# Interface substitutions in an antibody Fv designed against a PadR family regulator

Target, a PadR family transcriptional regulator from Micrococcales: MSRIQAQQDAQLTRAVLPLLTLTLLADEESYGYQLIERLADLGLEVTTGLMYPLLSRLERDGMVSTRMVPSTSGPPRKYFALTEDGHTTRASVRQQWQIVATAVDLATEKENTPHA

Starting Fv: VH: EVQLLESGGGLVQPGGSLRLSCAASGFTLIDFHMSWVRQAPGKGLEWVSSIEPEEGNTYYADSVKGRFTISRDNSKNTLYLQMNSLRAEDTAVYYCARRPFLSKDPENRDAVWGQGTTVTVSS VL: QAVLTQPASLSASPGASASLTCTLRSGFRVRRRSIYWYQQKPGSPPQYLLRYVSDSIKQQGSGVPSRFSGSKDASANAGILLISGLQSEDEADYYCMITHDSRYVFGGGTKLTVL

Predicted complex (target, then binder):
Amino acid sequence: MSRIQAQQDAQLTRAVLPLLTLTLLADEESYGYQLIERLADLGLEVTTGLMYPLLSRLERDGMVSTRMVPSTSGPPRKYFALTEDGHTTRASVRQQWQIVATAVDLATEKENTPHA
Amino acid sequence: EVQLLESGGGLVQPGGSLRLSCAASGFTLIDFHMSWVRQAPGKGLEWVSSIEPEEGNTYYADSVKGRFTISRDNSKNTLYLQMNSLRAEDTAVYYCARRPFLSKDPENRDAVWGQGTTVTVSS
Amino acid sequence: QAVLTQPASLSASPGASASLTCTLRSGFRVRRRSIYWYQQKPGSPPQYLLRYVSDSIKQQGSGVPSRFSGSKDASANAGILLISGLQSEDEADYYCMITHDSRYVFGGGTKLTVL
Repeated sequence: MSRIQAQQDAQLTRAVLPLLTLTLLADEESYGYQLIERLADLGLEVTTGLMYPLLSRLERDGMVSTRMVPSTSGPPRKYFALTEDGHTTRASVRQQWQIVATAVDLATEKENTPHA
Repeated sequence: EVQLLESGGGLVQPGGSLRLSCAASGFTLIDFHMSWVRQAPGKGLEWVSSIEPEEGNTYYADSVKGRFTISRDNSKNTLYLQMNSLRAEDTAVYYCARRPFLSKDPENRDAVWGQGTTVTVSS
Repeated sequence: QAVLTQPASLSASPGASASLTCTLRSGFRVRRRSIYWYQQKPGSPPQYLLRYVSDSIKQQGSGVPSRFSGSKDASANAGILLISGLQSEDEADYYCMITHDSRYVFGGGTKLTVL
């Protein structure tokens, strides 16, 4: 029996988090803590200390826009949505990810895999 | 040793108020998503309220919105639930709970529950 | 209309396996959700058992025996808690939970009886 325990590597997480964040926002706009929960549902652990600086950087760089939405239970929530530049950047980074993912898959394949 | 200890429960008349406290030890409360969860006699678990780490955005179940307020005092490492306009249906054991998984400290991933404090709303 | 539906009760024999289901309402997709499981014995607070996303992404609570495991049935839109090698101390209430819109949503709970 072989056990592979998935432990989340901080460097890999930091490298892919911008792509994942843009991808989630392309699907649906979100506020910051909601993005943390949406990532957790995909199995990725992200703290507020990692997510909020990233969101601030994406906003500063023009990748996301923000709007304040009234809340019935507290202060208004800051929602993030992709800008046109955000969509373009997401598509480019997604393509580069596919190149890397394909290379990993090919390197993992064994040349003499048994087949019928 | 990580612990949560609730206090402040008791018997109160409908329309009254009560403040629950939850003292945390063994971890820094501001670093965690914290919740109040209640359980009426013979019933299941019902989420009541949560507060986010650090910035402290708060969330409430529809059944308690406008009546209950979650807060914390970081200098005392204590979580609070202020309950106003209490109703008979608020009768329950109230648990203080630390969220599993999403943690600033990767070595503190378990959910932690207090032993609960009982609130009885009755004439 | 409940977001999470659990059967009210389940009985199983010592040494057997029990499969506890947690069905998500239409509009939710179990494949895109972490499913959290809790055990509660009479007179005690709930205890965290495990979180399940996939066979590659899962976490066991501290001190929780490996005979407790999670899975999903995508065709039934359900999370599953499997308890193998049932022992008398496994007799308890079991709750599933998901997060949605920054709220916690619990199932109604299943009372497991070990006969």

Residues are numbered sequentially along each chain, without an antibody numbering scheme. All structures and binding effects are computed rather than measured, and may not hold in experiment.

The site centres on the target helix carrying Y33, E37, A40 and D41, with Y31, G43 and E45 in the flanking loops. In the starting model, VH CDR-H2 lies against target Y31, Y33, Y52 and R77, while CDR-H3 reaches target I36, A40 and E45. VL meets the end of the helix around target A40 and D41, and also contacts target D27 and Y31. Each design is built on and compared with the baseline, the best design up to that point.

## Design 1: VH E54D and VL R32T

Together, VH E54D and VL R32T are predicted to diminish binding sharply. In the baseline, VH E54 in CDR-H2 only grazes target T48, whereas VL R32 in CDR-L1 forms a salt bridge with target D27, despite the like charge of target R38 nearby. The variant cannot be placed reliably on the target. Threonine lacks both the charge and the reach of arginine, which offers a plausible explanation, but the two substitutions are not separated here. Neither is kept.

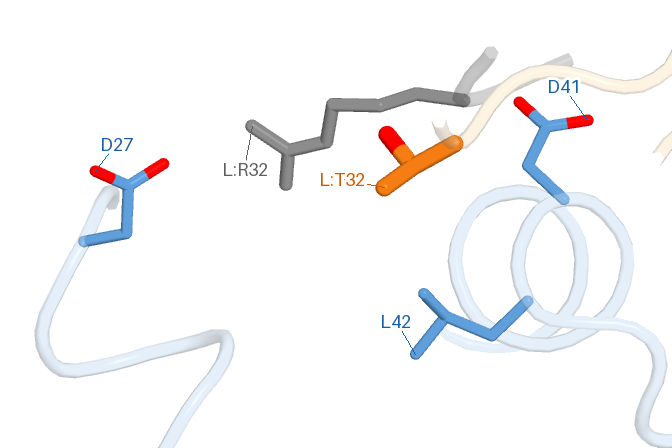
VL R32T near target D27, D41 and L42, with the old side chain in gray, the new one in orange and target residues in blue. In every panel, a dashed line is a polar contact in that particular model; the description keeps to bonds found in a majority of the models.

## Design 2: VH N108Y

With VH N108Y, predicted binding is improved. The CDR-H3 asparagine has no persistent target contact, but the tyrosine packs against I4 in the target's N-terminal loop. The pose shifts, and VH F32 and F101 also meet I4, suggesting that a hydrophobic cluster around this isoleucine supplies the gain. VH R99 takes over the salt bridge to target E45 from VH R109, and VH L102 leaves target A40. This design becomes the baseline.

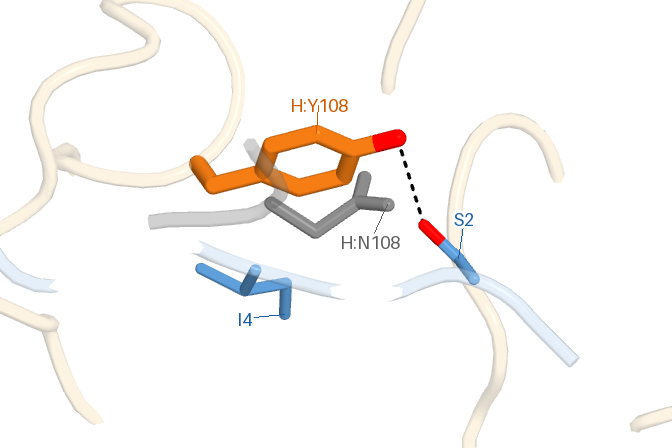
VH N108Y with target S2 and I4.

## Design 3: VL V53Y

The VL V53Y variant is predicted to bind far worse. The CDR-L2 valine rests against target L42 at the end of the helix, and with tyrosine no dependable binding mode emerges. The ring is probably too large for a space that suits a compact aliphatic side chain. Valine stays.

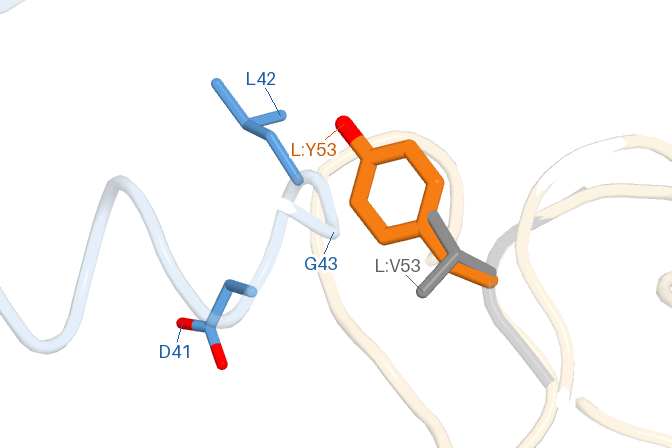
VL V53Y laid onto the baseline pose, with target D41, L42 and G43.

## Design 4: VL S34H and VL R51K

Combining VL S34H with VL R51K is expected to reduce affinity greatly. VL S34 in CDR-L1 hydrogen-bonds to the backbone of target A40 and D41, while the framework residue VL R51 bonds to the A40 backbone and forms a salt bridge with target E45. The variant's pose is too uncertain to assign contacts. Histidine may crowd the close approach that serine allows, and lysine may fail to reproduce arginine's hydrogen-bond geometry; either or both could be responsible. The baseline stands.

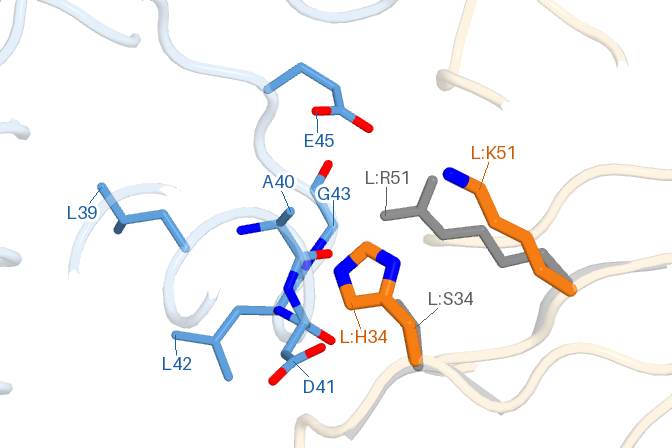
VL S34H and VL R51K laid onto the baseline pose, with target residues including A40, D41 and E45.

## Design 5: VL D101N

VL D101N leaves predicted binding essentially unchanged. The CDR-L3 aspartate hydrogen-bonds to target Y31 and pairs with the charge of target R77, whereas asparagine only brushes target Q34. A hydrogen bond appears between VL T99 and target D41 and may offset the loss. The negative charge seems dispensable, but the substitution is not carried forward.

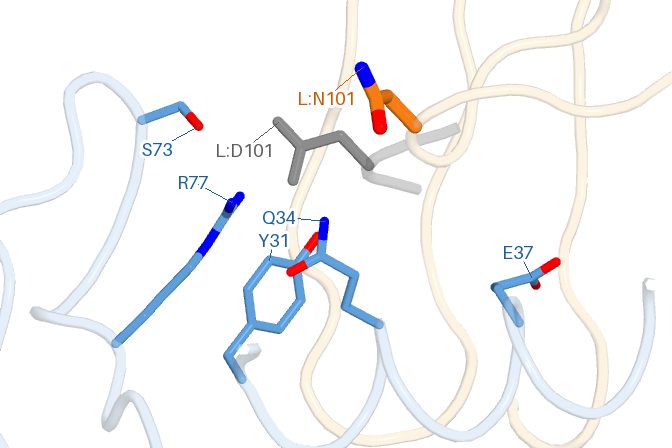
VL D101N with target Y31, Q34, E37, S73 and R77.

## Design 6: VL R33N

Predicted binding is about the same with VL R33N. The salt bridge from this CDR-L1 position to target D41 dwindles to a marginal contact, and VL T99 again gains a hydrogen bond to D41. The target aspartate can apparently be satisfied by a neutral partner as well as a charged one. The baseline keeps its arginine.

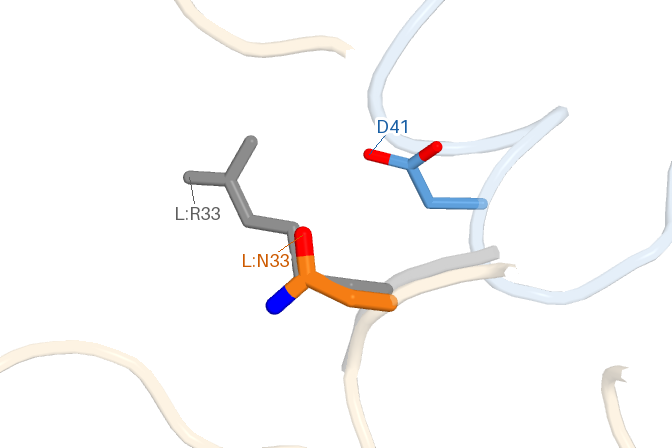
VL R33N beside target D41.

## Design 7: VH E55L and VH R99K

The pair VH E55L and VH R99K is predicted to boost binding. In CDR-H2, leucine packs against target Y52, as glutamate does in the baseline. In CDR-H3, lysine gives up the arginine's salt bridge with target E45 and lies just within reach of target E37. VH Y59 also gains packing against target Y31. A nonpolar side chain may suit the Y52 ring better than a carboxylate, but neither substitution can be credited alone. Both enter the baseline.

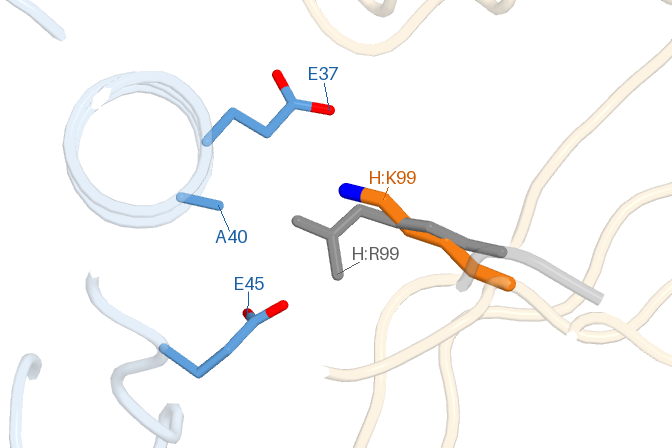
VH R99K with target E37, A40 and E45.

## Design 8: VL D101F

VL D101F reduces predicted binding. The aspartate's hydrogen bonds to target Y31 and salt bridge with target R77 give way to phenylalanine packing against target E28 and Q34. VL S102 also loses its hydrogen bond to Y31, and VH K65 leaves target T72. Since asparagine is tolerated on the earlier baseline, the cost more likely comes from a bulky nonpolar ring in polar surroundings than from the missing charge. Aspartate is retained.

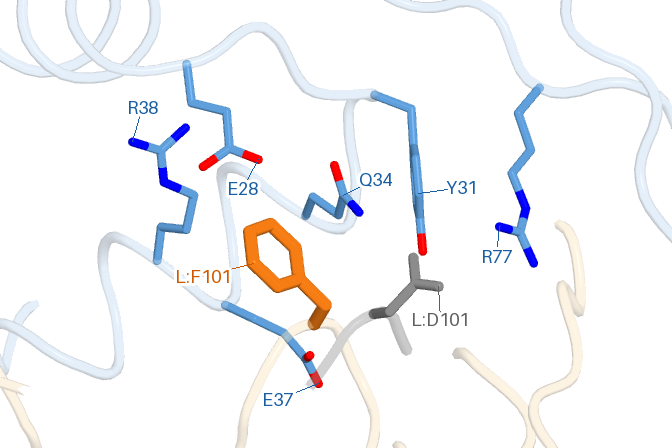
VL D101F with target residues including E28, Y31, Q34 and R77.

## Design 9: VH H33L

VH H33L is expected to enhance affinity. The CDR-H1 histidine packs against target Y33 and leucine hardly reaches it, so the local contact does not explain the gain. Nearby, VH E52 now hydrogen-bonds to and packs against target Y31, and VH N57 meets target R77. Packing is lost between VH L55 and target Y52, VH Y59 and target Y31, and VH K65 and target T72. Leucine may act indirectly by letting CDR-H2 settle more favorably. This design becomes the baseline.

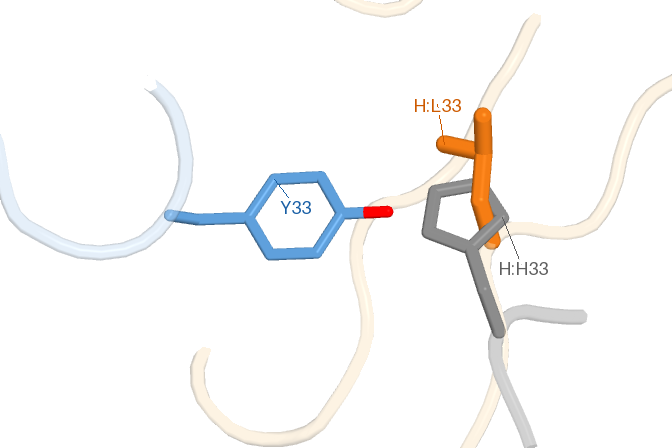
VH H33L beside target Y33.

## Design 10: VH Y59G

The VH Y59G variant is predicted to bind about as well as the baseline. The CDR-H2 tyrosine hydrogen-bonds to target Y31 and R77 and lies against the latter, while glycine makes no lasting contact. VH N57 gains a hydrogen bond to the backbone of target P75, which may compensate in part, although the contacts do not fully account for the tolerance. The substitution is not adopted.

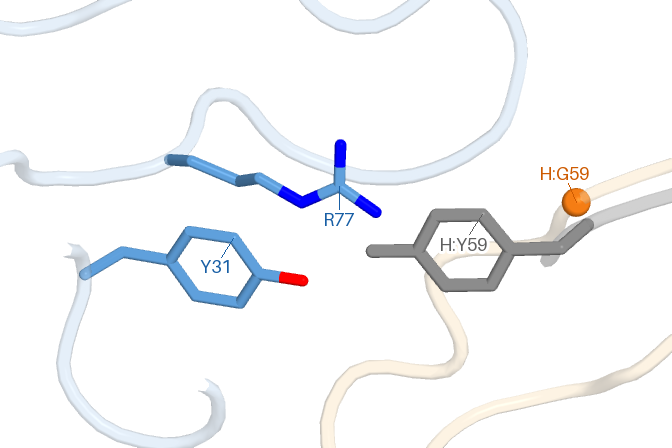
VH Y59G with target Y31 and R77.

## Design 11: VH K104G

Predicted binding is greatly reduced by VH K104G. The CDR-H3 lysine forms a backbone-to-backbone hydrogen bond with target Q5 and packs along target Q7; glycine merely skims target A6 and Q7. Also lost are the backbone pairing of VH L102 with target Q7, the salt bridge that VH K99 makes with target E37 in this baseline, and the packing of VH N57 against target R77. A new backbone hydrogen bond from VL S102 to target E37 does not make up for them. Glycine probably loosens the loop conformation that aligns the two backbones, besides removing side-chain packing. Lysine stays.

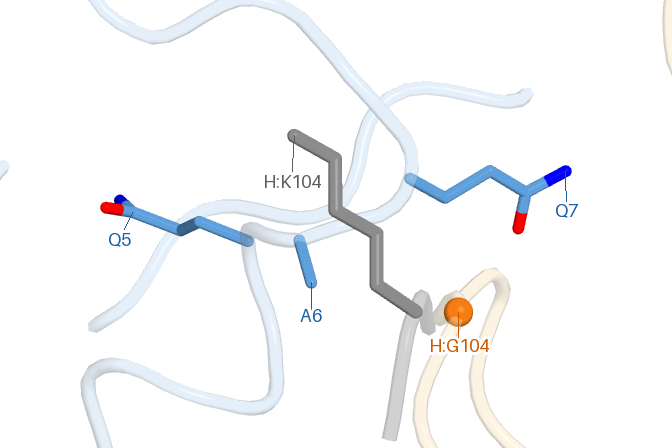
VH K104G with target Q5, A6 and Q7.

## Design 12: VH G56T

VH G56T is predicted to diminish binding. The CDR-H2 glycine has only a faint contact with target S73, and threonine has no steady partner. Around it, VH E52 moves its hydrogen bond from target Y31 to target Y52 and stops packing against Y31, and VH N57 leaves target R77. VH L55 and Y59 regain packing against target Y52 and Y31, respectively. This partly reverses the rearrangement in design 9, suggesting that a branched residue disfavors the loop shape that glycine permits. The baseline is unchanged.

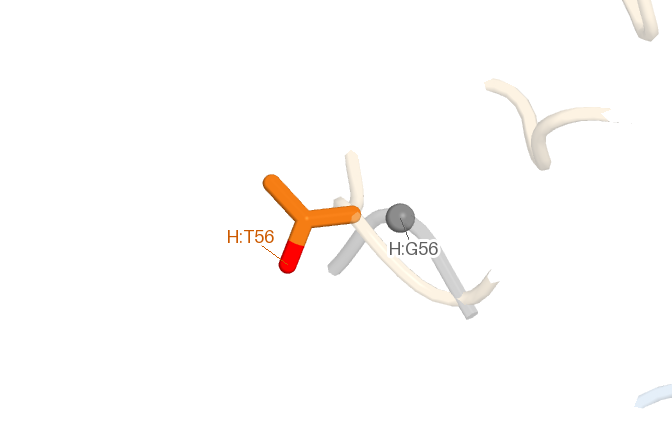
VH G56T, with the baseline binder laid onto the new pose and no target residue close enough to be drawn.

## Design 13: VL R32H

A large drop in affinity is expected from VL R32H. The salt bridge with target D27 disappears, and histidine makes only slight contact with target D41. VH E52 also loses its hold on target Y31, while VH L55 returns to target Y52. The long, positively charged arginine appears to be worth more than any repulsion from target R38. This reading also fits design 1, where threonine occupies the position. Arginine is retained.

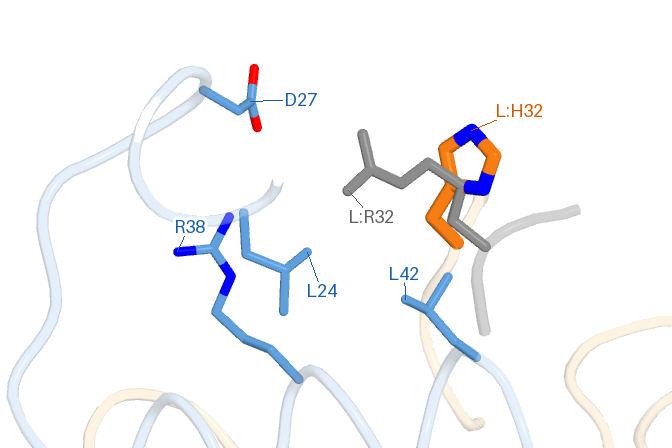
VL R32H with target L24, D27, R38 and L42.

## Design 14: VH E52Y

With VH E52Y, the Fv is predicted to bind much worse. The CDR-H2 glutamate fits against target Y31 and Y33 and hydrogen-bonds to Y31. No reliable complex is obtained for the variant. Another aromatic ring probably cannot fit beside these tyrosines, and the substitution also removes a good hydrogen-bond acceptor. It is not kept.

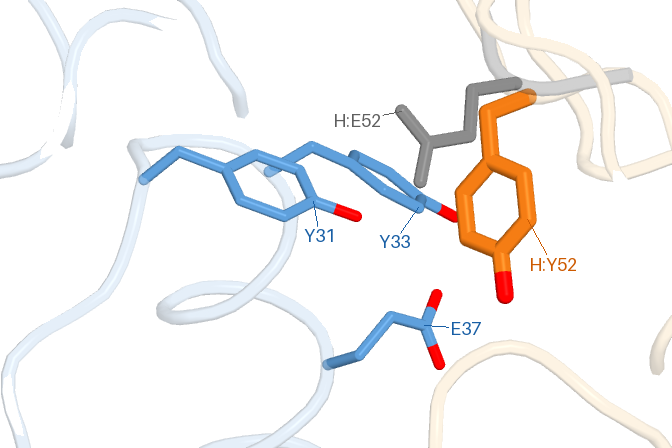
VH E52Y laid onto the baseline pose, with target Y31, Y33 and E37.

## Design 15: VH P53R

VH P53R is predicted to diminish binding severely. The proline sits against target Y33, and the arginine variant has no well-defined placement on the target. Proline likely provides both a compact nonpolar contact and a constraint on CDR-H2, neither of which a long, flexible, charged side chain would preserve. The baseline stands.

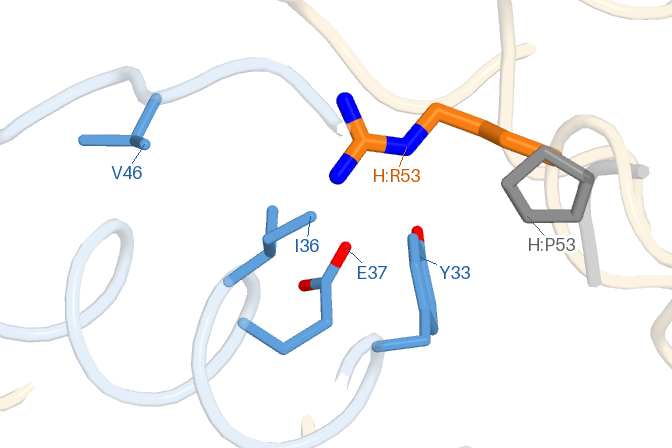
VH P53R laid onto the baseline pose, with target Y33, I36, E37 and V46.

## Final design: VH H33L, E55L, R99K and N108Y

Design 9 is the best of the series and is predicted to bind far better than the starting Fv, with a confidently modelled interface. All four of its substitutions lie in VH.

Final Fv: VH: EVQLLESGGGLVQPGGSLRLSCAASGFTLIDFLMSWVRQAPGKGLEWVSSIEPELGNTYYADSVKGRFTISRDNSKNTLYLQMNSLRAEDTAVYYCARKPFLSKDPEYRDAVWGQGTTVTVSS VL: QAVLTQPASLSASPGASASLTCTLRSGFRVRRRSIYWYQQKPGSPPQYLLRYVSDSIKQQGSGVPSRFSGSKDASANAGILLISGLQSEDEADYYCMITHDSRYVFGGGTKLTVL

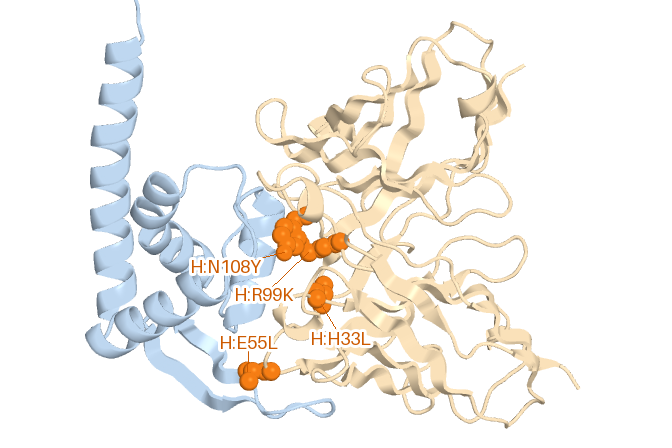
The whole final complex, with the target in pale blue, the binder in pale orange and the side chains that differ from the start as orange spheres.

## What the target wants from a binder

The predictions favor a binder that engages the central helix and its flanking loops while also holding the target's N-terminal loop. For the latter, they favor an aromatic side chain at VH 108, joining VH F32 and F101 around target I4. They also favor lysine over glycine at VH 104, where CDR-H3 pairs with the backbone of target Q5 and Q7.

Around target Y31 and Y33, the preferred arrangement has glutamate at VH 52, proline at VH 53, glycine at VH 56 and leucine at VH 33. VH L55 and K99 are favored as a pair, with the lysine reaching target E37 in the final model. In VL, the predictions favor a long cationic side chain at position 32 for target D27 and a small hydrophobic one at position 53 against target L42. VL S34 and R51, tested only together, hydrogen-bond to the backbone at the end of the target helix.

Some apparent contacts matter little: VL R33N, VL D101N and VH Y59G each remove polar interactions at no clear predicted cost. The changes to avoid are bulky replacements at VH 52, VH 53, VL 53 and VL 101, loss of the arginine at VL 32, and substitutions likely to alter loop conformation at VH 56 and VH 104.